# Reading a nanobody interface with a YcfA family protein

Target, a YcfA family protein: MSEKMPVVSGKTLIRFLESIGYEVARQRGSHVRLVKSTMAGNHKITIPNHNPVAKGTLSDILSKVSLWCQIDKQHLAARLKEF

Starting binder, a nanobody (VHH): QVQLQESGGGLVQPGGSLRLSCAASGFTFSVFAMYWVRQAPEKGLEWVSTINARQGRTYYKDSVKGRFTVSRDNAKNTLYLQMNSLKPEDAAQYYCATDADGKGRFMAYRGQGTQVTVSS

Modelled complex:
């Protein structure tokens, strides 16, 4: 269900994820690896730095972030839309 | 045990400045992102600012960008928020927060907050 996904660039998505604790680890071509530290290890996620990010890809990324960070996916999407 | 204690709030006039502090303990402060969030009466929590751990890069909500500056002193385990050009809409309870738990939950811990009031 991606009907509520905002239209955003990869650059905006990367900045948003950095605002919730992710940091850029490396970039290979159009793909950027982000890492978030935890007390038990690291969460790693790769962002396609496209403009815009395809809505299905965005939905999948937000699902992973939602699971790891324990943030409701719809709240993530709403915050991203306002970012 | 993670503990966060905010201070430095108070009453200021529009256009005034305040500097908030957040004393942190019970976790390795230098390796976790720190956040400022705020809550006005009958509103939900609003993200204000983030400072990351590795390079100290800073991120701000658009409405405070250019007026607020987040910083950290890892030697003192202290987070700061310098607030300039304060507006009535900035009035809120301000909290510092961190993700320092086993799963990296966003804002797993926050303090009790410090009140910022902007008189018009």
């Amino acid at each position: 269900m991606s009907e509520k996904m905002p239209v955003v660039s990869g650059k905006t998505l990367i900045r948003f994820l950095e605002s919730i604790g992710y940091e850029v680890a490396r970039q290979r071509g159009s793909h950027v690896r982000l890492v978030k530290s935890t007390m038990a290890g690291n969460h790693k996620i790769t962002i396609p730095n496209h403009n815009p990010v395809a809505k299905g890809t965005l939905s999948d990324i937000l699902s992973k972030v939602s699971l790891w960070c324990q943030i409701d996916k719809q709240h993530l999407a709403a915050r991203l839309k306002e970012f | 045990q993670v503990q966060l204690q905010e201070s430095g709030g108070g009453l200021v006039q529009p256009g005034g400045s305040l500097r908030l502090s957040c004393a942190a303990s019970g976790f390795t402060f230098s390796v976790f992102a720190m956040y400022w969030v705020r809550q006005a009466p009958e509103k939900g929590l609003e993200w204000v600012s983030t400072i990351n751990a590795r390079q100290g890069r800073t991120y701000y909500k658009d409405s405070v960008k250019g007026r607020f500056t987040v910083s950290r002193d890892n030697a003192k385990n202290t987070l700061y928020l310098q607030m300039n050009s304060l507006k009535p809409e900035d009035a809120a309870q301000y909290y510092c927060a961190t993700d320092a738990d086993g799963k990296g939950r966003f804002m797993a811990y926050r303090g009790q907050g410090t009140q910022v009031t902007v008189s018009s």

The site includes target residues Glu18 to Glu23, Lys36 to Met39 and Cys69 to Ile71, along with Arg79 and Phe83. All three binding loops of the nanobody, CDR1, CDR2 and CDR3, reach it. Residues are numbered sequentially along each chain, not by an antibody scheme.

Every structure and binding outcome here comes from a model, and none is measured. Each variant is made from and compared with the working design, the best so far, which is replaced only when a variant ranks better.

## 1. R54Y

In CDR2, Arg54 lies against target Glu23, forming a salt bridge and a hydrogen bond from its own backbone. R54Y would impair predicted recognition of the target. True?

True, recognition is predicted to suffer. The model cannot place this variant reliably, so its contacts are unknown. Losing the positive charge beside the target glutamate is a plausible cause.

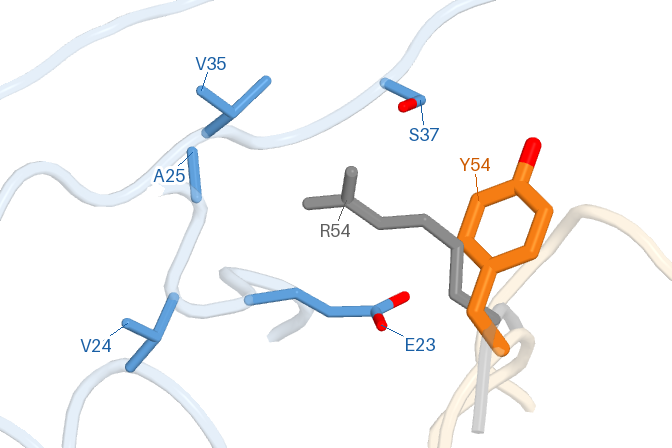
R54Y near target Glu23 and Val24, with the old side chain gray, the new one orange and target residues blue. Each close-up shows one of several predicted models, with close polar atoms joined by dashes; only those that persist from model to model count as bonds in the text.

## 2. R105L

Arg105 in CDR3 rests against target Gln70. Could R105L give the binder a tighter predicted hold?

No, the modelled hold stays similar. Leu105 meets target Ile20 instead. The binder gains contacts with target Glu18, Ser37 and Met39 but loses backbone hydrogen bonds to Lys36 and Cys69, so gains and losses may cancel.

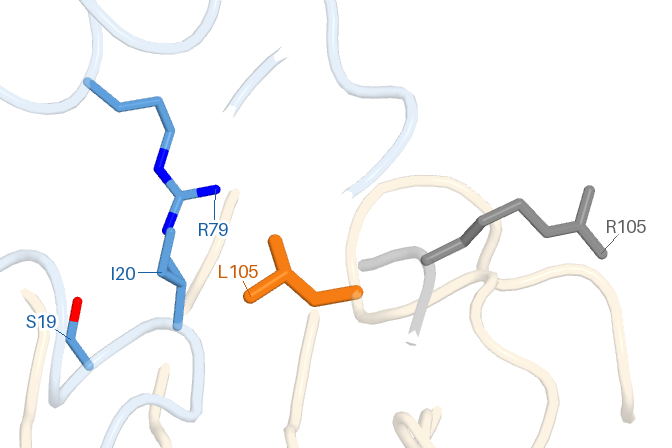
R105L near target Ser19, Ile20 and Arg79, with the old binder laid onto the new pose.

## 3. F106V

Phe106 in CDR3 sits against target Ile20, Ile71 and Arg79, and its backbone pairs with that of target Cys69. Does the F106V variant retain less predicted affinity than the working design?

Yes, it is computed to retain less. No dependable pose emerges, but valine is probably too short to cover the hydrophobic patch that the ring reaches.

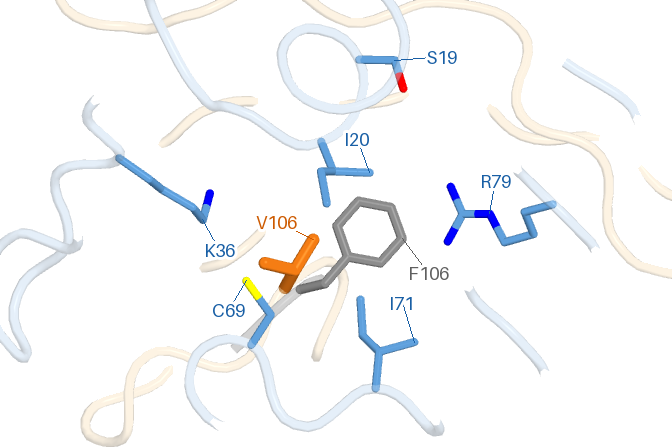
F106V among target Ile20, Cys69, Ile71 and Arg79.

## 4. K103G

Lys103 in CDR3 only grazes target Thr38 and Trp68. Does K103G represent an improvement in predicted binding?

Yes, a predicted improvement, and the working design takes it up. The Gly103 backbone hydrogen-bonds to target His43, while that of neighbouring Gly102 gains bonds to target Thr38 and Ala40. Removing a positive charge with no partner, on a loop that passes target Lys36, may let the main chain settle closer.

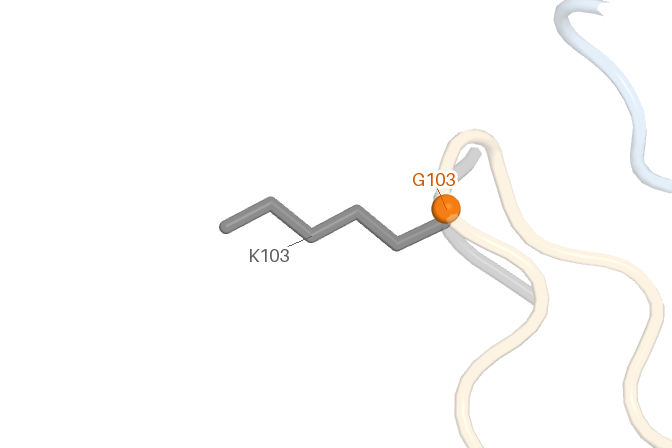
K103G, with no target residue close enough to be drawn.

## 5. G104Q

Gly104 in CDR3 hydrogen-bonds through its backbone to target Lys36. G104Q would impair modelled recognition. True?

True, the model expects poorer recognition. Gln104 touches target Gln70 but gives up the Lys36 bond, and the binder also loses hydrogen bonds to target Gly21, Thr38 and Met39. A side chain here seems to push the loop out of position.

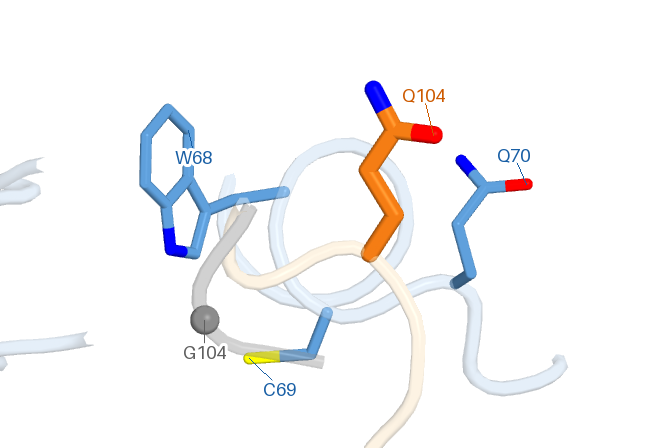
G104Q near target Trp68, Cys69 and Gln70, with the old binder laid onto the new pose.

## 6. F106Y

Binder Phe106 now rests on target Ile20 and Ile71, with its backbone bonded to that of Cys69. Could F106Y tighten the computed hold?

Yes, the computed hold is tighter, and the change is kept. Tyr106 preserves those contacts and adds a hydrogen bond to target Arg79. Tyrosine likely suits a hydrophobic patch with a polar rim, offering its ring to the isoleucines and its hydroxyl to the arginine.

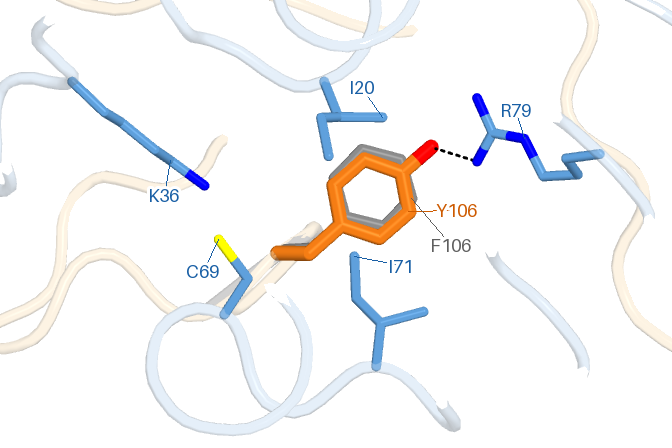
F106Y among target Ile20, Cys69, Ile71 and Arg79.

## 7. G102E

The backbone of Gly102 in CDR3 bonds to target Thr38 and Ala40. Does the G102E variant retain less predicted affinity than the working design?

No, it is predicted to have more, and G102E is carried forward. Glu102 makes the same backbone bonds, so the contacts do not explain the gain. Glutamate is less flexible than glycine and might steady the loop.

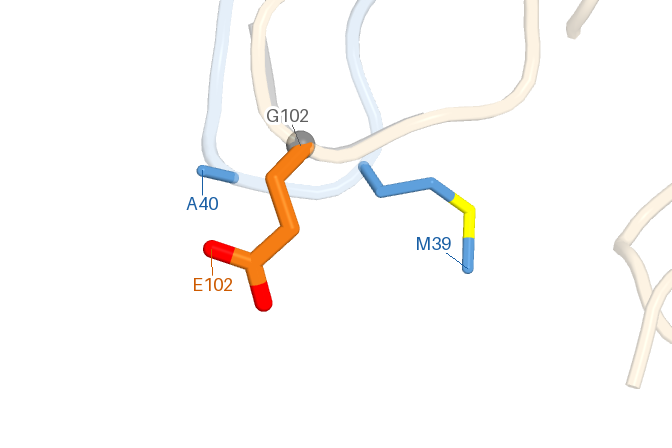
G102E beside target Met39 and Ala40.

## 8. G103V

Binder Gly103 makes a backbone hydrogen bond to target His43. Does G103V improve modelled binding?

No, modelled binding is neither better nor worse. Val103 keeps the bond, although binder Arg54 stops leaning on target Glu23. Because position 103 binds through its main chain, a branched side chain may matter little.

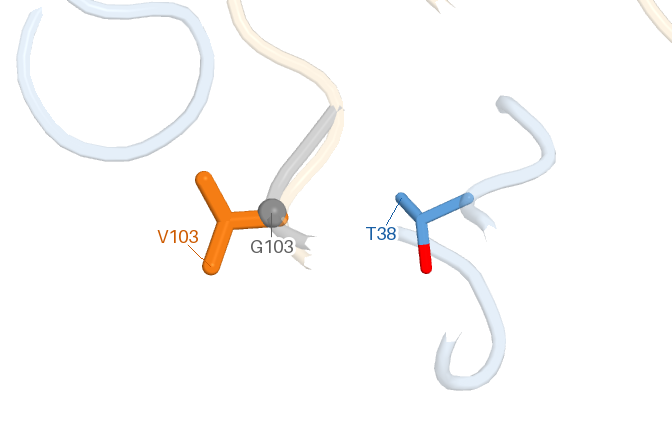
G103V beside target Thr38.

## 9. F32Y

Phe32 in CDR1 lies across target Ser37, Thr38 and Met39. F32Y would impair predicted recognition. True?

True, predicted recognition declines. Tyr32 still meets target Ser37 and Thr38 but loses Met39. The polar hydroxyl may shift the ring away from the nonpolar methionine, and it finds no hydrogen bond in return.

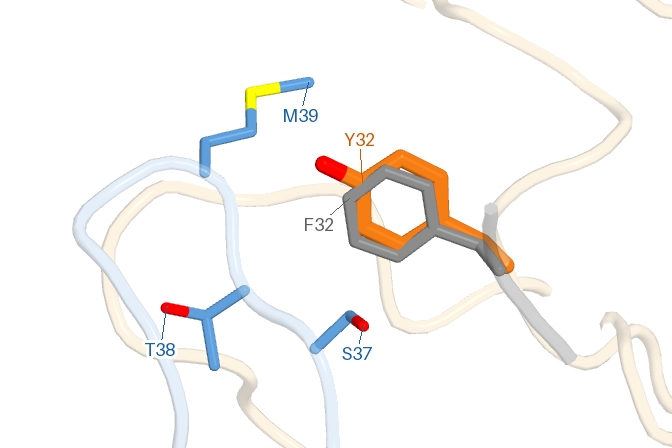
F32Y beside target Ser37, Thr38 and Met39.

## 10. E102D

Binder Glu102 bonds to target Thr38 and Ala40 through its backbone. Could E102D give a tighter modelled hold?

No, the modelled hold is far looser. Asp102 makes no lasting contact with the target. Both residues are acidic, so charge alone cannot be what this position needs. Aspartate carries its carboxylate nearer the main chain, where it may favor a different loop shape.

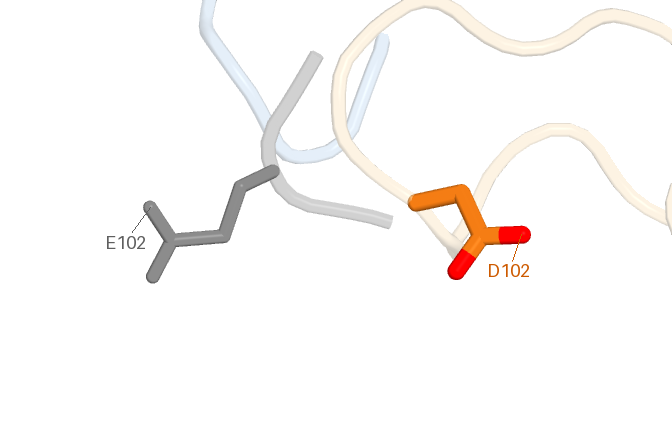
E102D, with the old binder laid onto the new pose and no target residue near enough to be drawn.

## 11. G103W

Binder Gly103 reaches target His43 with a backbone hydrogen bond. Does the G103W variant retain less computed affinity than the working design?

No, computed affinity is about the same. Trp103 keeps that bond and adds no contact. That even the largest side chain fits suggests there is open space here.

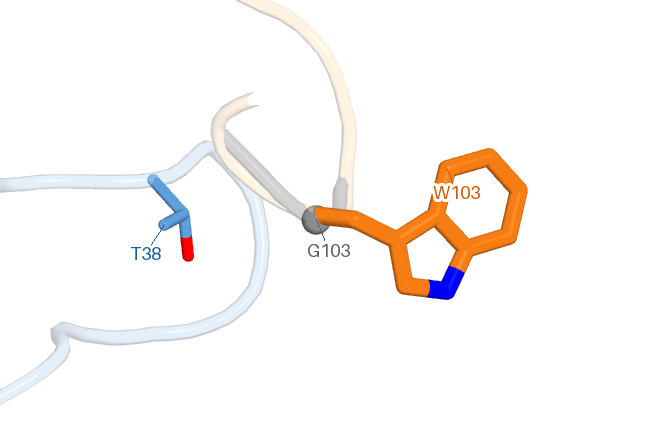
G103W beside target Thr38.

## 12. Y35I

Tyr35 in CDR1 presses against target Ile20 and hydrogen-bonds to the target backbone at Ile20 and Gly21. Does Y35I represent an improvement in predicted binding?

No, it is a large predicted regression. Ile35 has no stable target contact, and a new bond from binder Asn52 to the backbone of target Tyr22 does not compensate. Isoleucine lacks both the reach and the hydroxyl of tyrosine, which probably accounts for the loss.

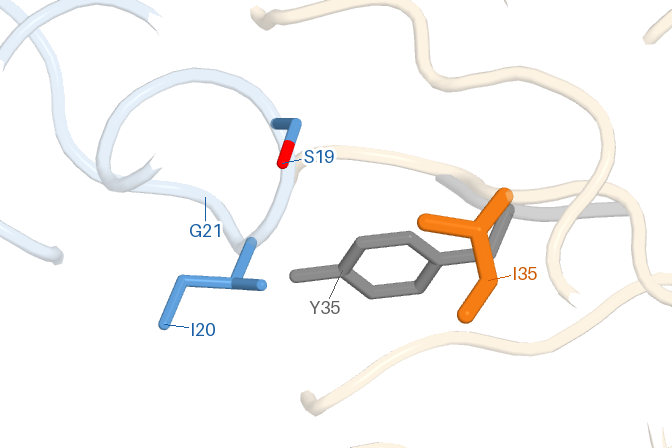
Y35I near target Ser19, Ile20 and Gly21.

## 13. N52H

Asn52 in CDR2 sits against target Glu23. N52H would impair computed recognition. True?

True, computed recognition falls sharply. Yet His52 touches target Glu18 and Glu23 and hydrogen-bonds to the target backbone at Glu18 and Tyr22. These added contacts do not explain the result, though the larger, rigid ring may fit only with strain.

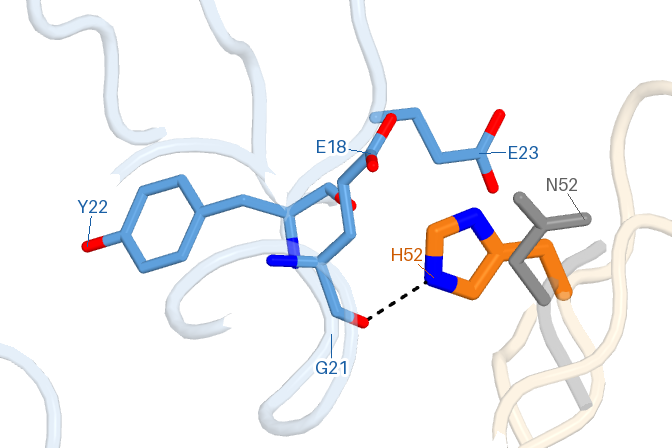
N52H among target Glu18, Gly21, Tyr22 and Glu23.

## 14. R57N

Arg57 in CDR2 forms a salt bridge with target Glu18. Could R57N tighten the predicted hold?

No, the predicted hold stays similar, even though Asn57 has no persistent contact with the target. The bridge may be worth little, as is common when water competes for charged groups at a surface.

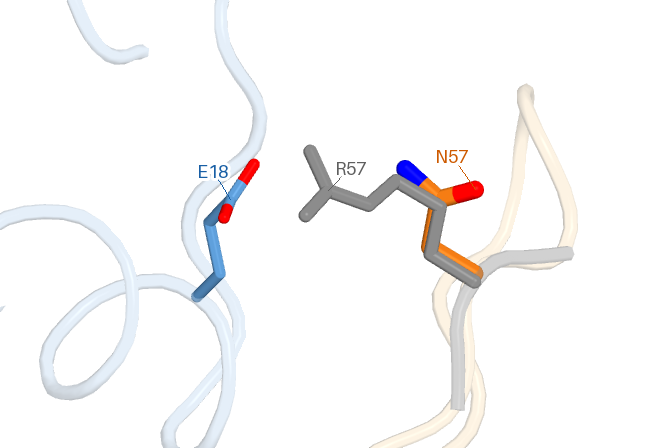
R57N near target Glu18.

## 15. N52T

The working design still has Asn52 against target Glu23. Does the N52T variant retain less modelled affinity?

No, it has more in the model and becomes the working design. Thr52 touches target Glu18 and Glu23 and hydrogen-bonds to Glu23. Binder Ala33, Gln55 and Tyr59 gain contacts with target Gly21, Val24 and Arg15, respectively. Meanwhile, binder Trp47 leaves target Ser19 and Phe83, and binder Ala53 loses its bond to Glu23. A compact hydroxyl-bearing side chain seems to let CDR2 sit better on this acidic stretch.

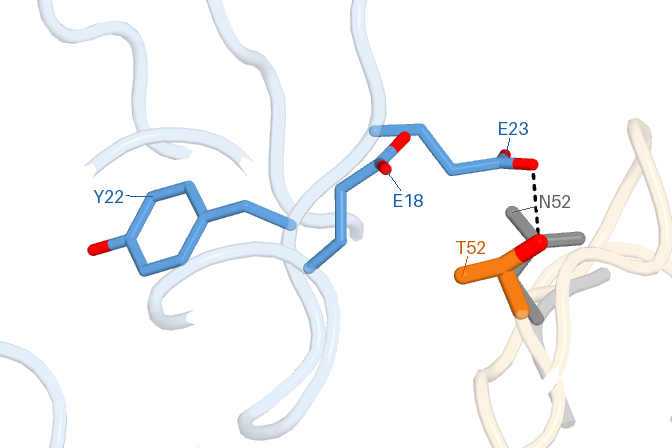
N52T among target Glu18, Tyr22 and Glu23.

## 16. Y106P

Binder Tyr106 covers target Ile20, Cys69 and Ile71 and hydrogen-bonds to Arg79 and the Cys69 backbone. Does Y106P improve predicted binding?

No, predicted binding is far worse. Pro106 still touches the isoleucines but makes neither hydrogen bond, and the loop also loses its bonds to target Ala40 and His43. Proline has no backbone NH to donate and no hydroxyl, and its constrained ring probably distorts CDR3.

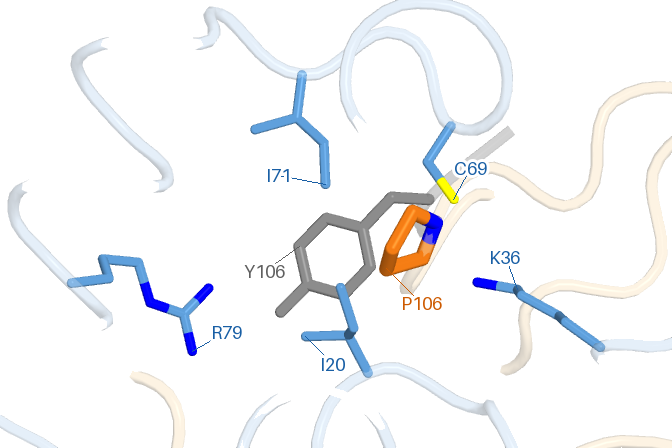
Y106P among target Ile20, Cys69, Ile71 and Arg79.

## 17. G104F

Binder Gly104 offers its backbone to target Lys36. G104F would impair modelled recognition. True?

True, and the modelled loss is large. Phe104 meets target Thr38, Asn42, His43 and Trp68, but the Lys36 bond disappears, as do the bonds from binder Glu102 to target Thr38 and Ala40. As with glutamine, new side-chain contact appears to cost more valuable backbone bonds.

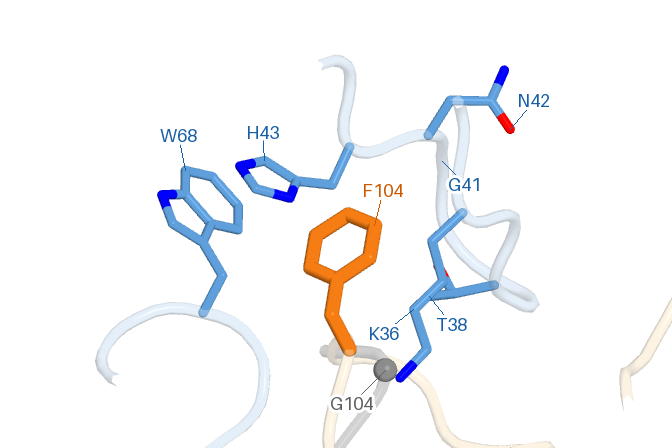
G104F among target Lys36, Thr38, Asn42, His43 and Trp68.

## 18. G103A

Binder Gly103 remains bonded through its backbone to target His43. Could G103A give a tighter computed hold?

No, the computed hold is much the same, so glycine stays. Ala103 keeps the bond. With alanine, valine and tryptophan all tolerated, the gain from K103G probably reflects removing lysine more than any special property of glycine.

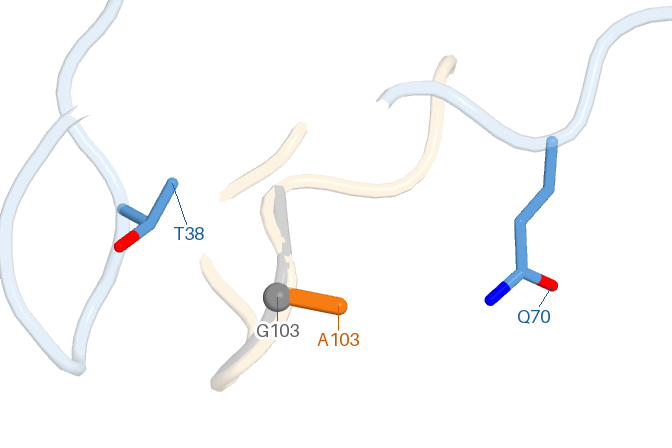
G103A near target Thr38 and Gln70.

## 19. A53I

Ala53 in CDR2 just brushes target Glu23. Does the A53I variant retain less predicted affinity than the working design?

Yes, it is predicted to retain far less. Ile53 presses on target Glu23, and binder Arg54 gains a salt bridge to it, but binder Thr52 loses its hydrogen bond there. Binder Val31 and Ala33 also lose contact with target Ser37 and Gly21, respectively. The nonpolar bulk likely crowds the glutamate and unsettles CDR1.

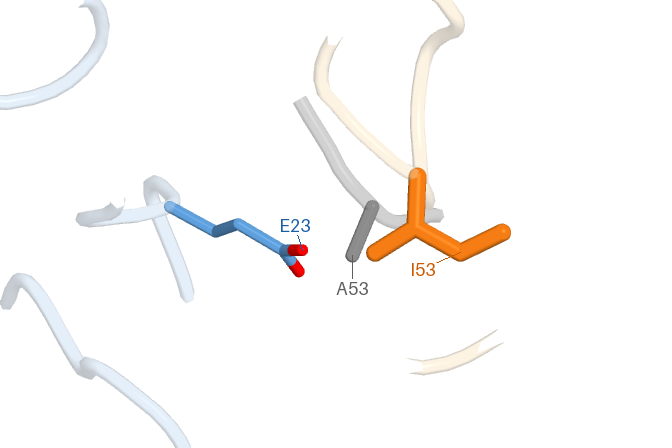
A53I beside target Glu23.

## The final design and what the target wants

The best design carries N52T/G102E/K103G/F106Y. It ranks far above the start in predicted binding, and its interface is modelled with confidence.

Final sequence: QVQLQESGGGLVQPGGSLRLSCAASGFTFSVFAMYWVRQAPEKGLEWVSTITARQGRTYYKDSVKGRFTVSRDNAKNTLYLQMNSLKPEDAAQYYCATDADEGGRYMAYRGQGTQVTVSS

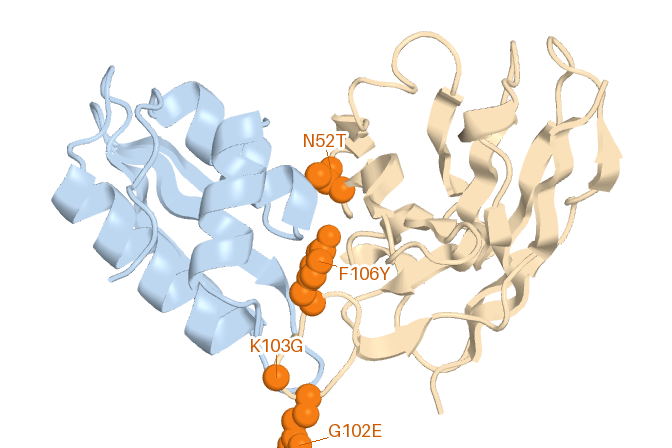
The final complex, with the target pale blue, the binder pale orange and the side chains that differ from the start as orange spheres.

In CDR3, the predictions favor a loop whose backbone bonds to target Lys36, Thr38, Met39, Ala40, His43 and Cys69. Among the residues tried, that means glutamate at binder position 102 and glycine at 104, while 103 accepts small or large uncharged residues. Position 106 does best with tyrosine, which covers target Ile20 and Ile71 and reaches Arg79.

In CDR1, they favor the nonpolar ring of Phe32 against target Met39, and Tyr35 for its reach to the target backbone at Ile20 and Gly21. In CDR2, they favor compact, polar Thr52, small Ala53 and Arg54 around target Glu23, whereas binder Arg57 appears dispensable. Binder Asp99 pairs with target Lys36, and binder Thr50 and Tyr59 meet the helix around target Ser19, but no variant tests their worth.

The predictions argue against added bulk at binder positions 52, 53 and 104, tyrosine at 32 or 54, aspartate at 102, lysine at 103, and loss of the aromatic ring at 35 or 106. They give no reward for extra side-chain contact that comes at the expense of the backbone hydrogen bonds of CDR3.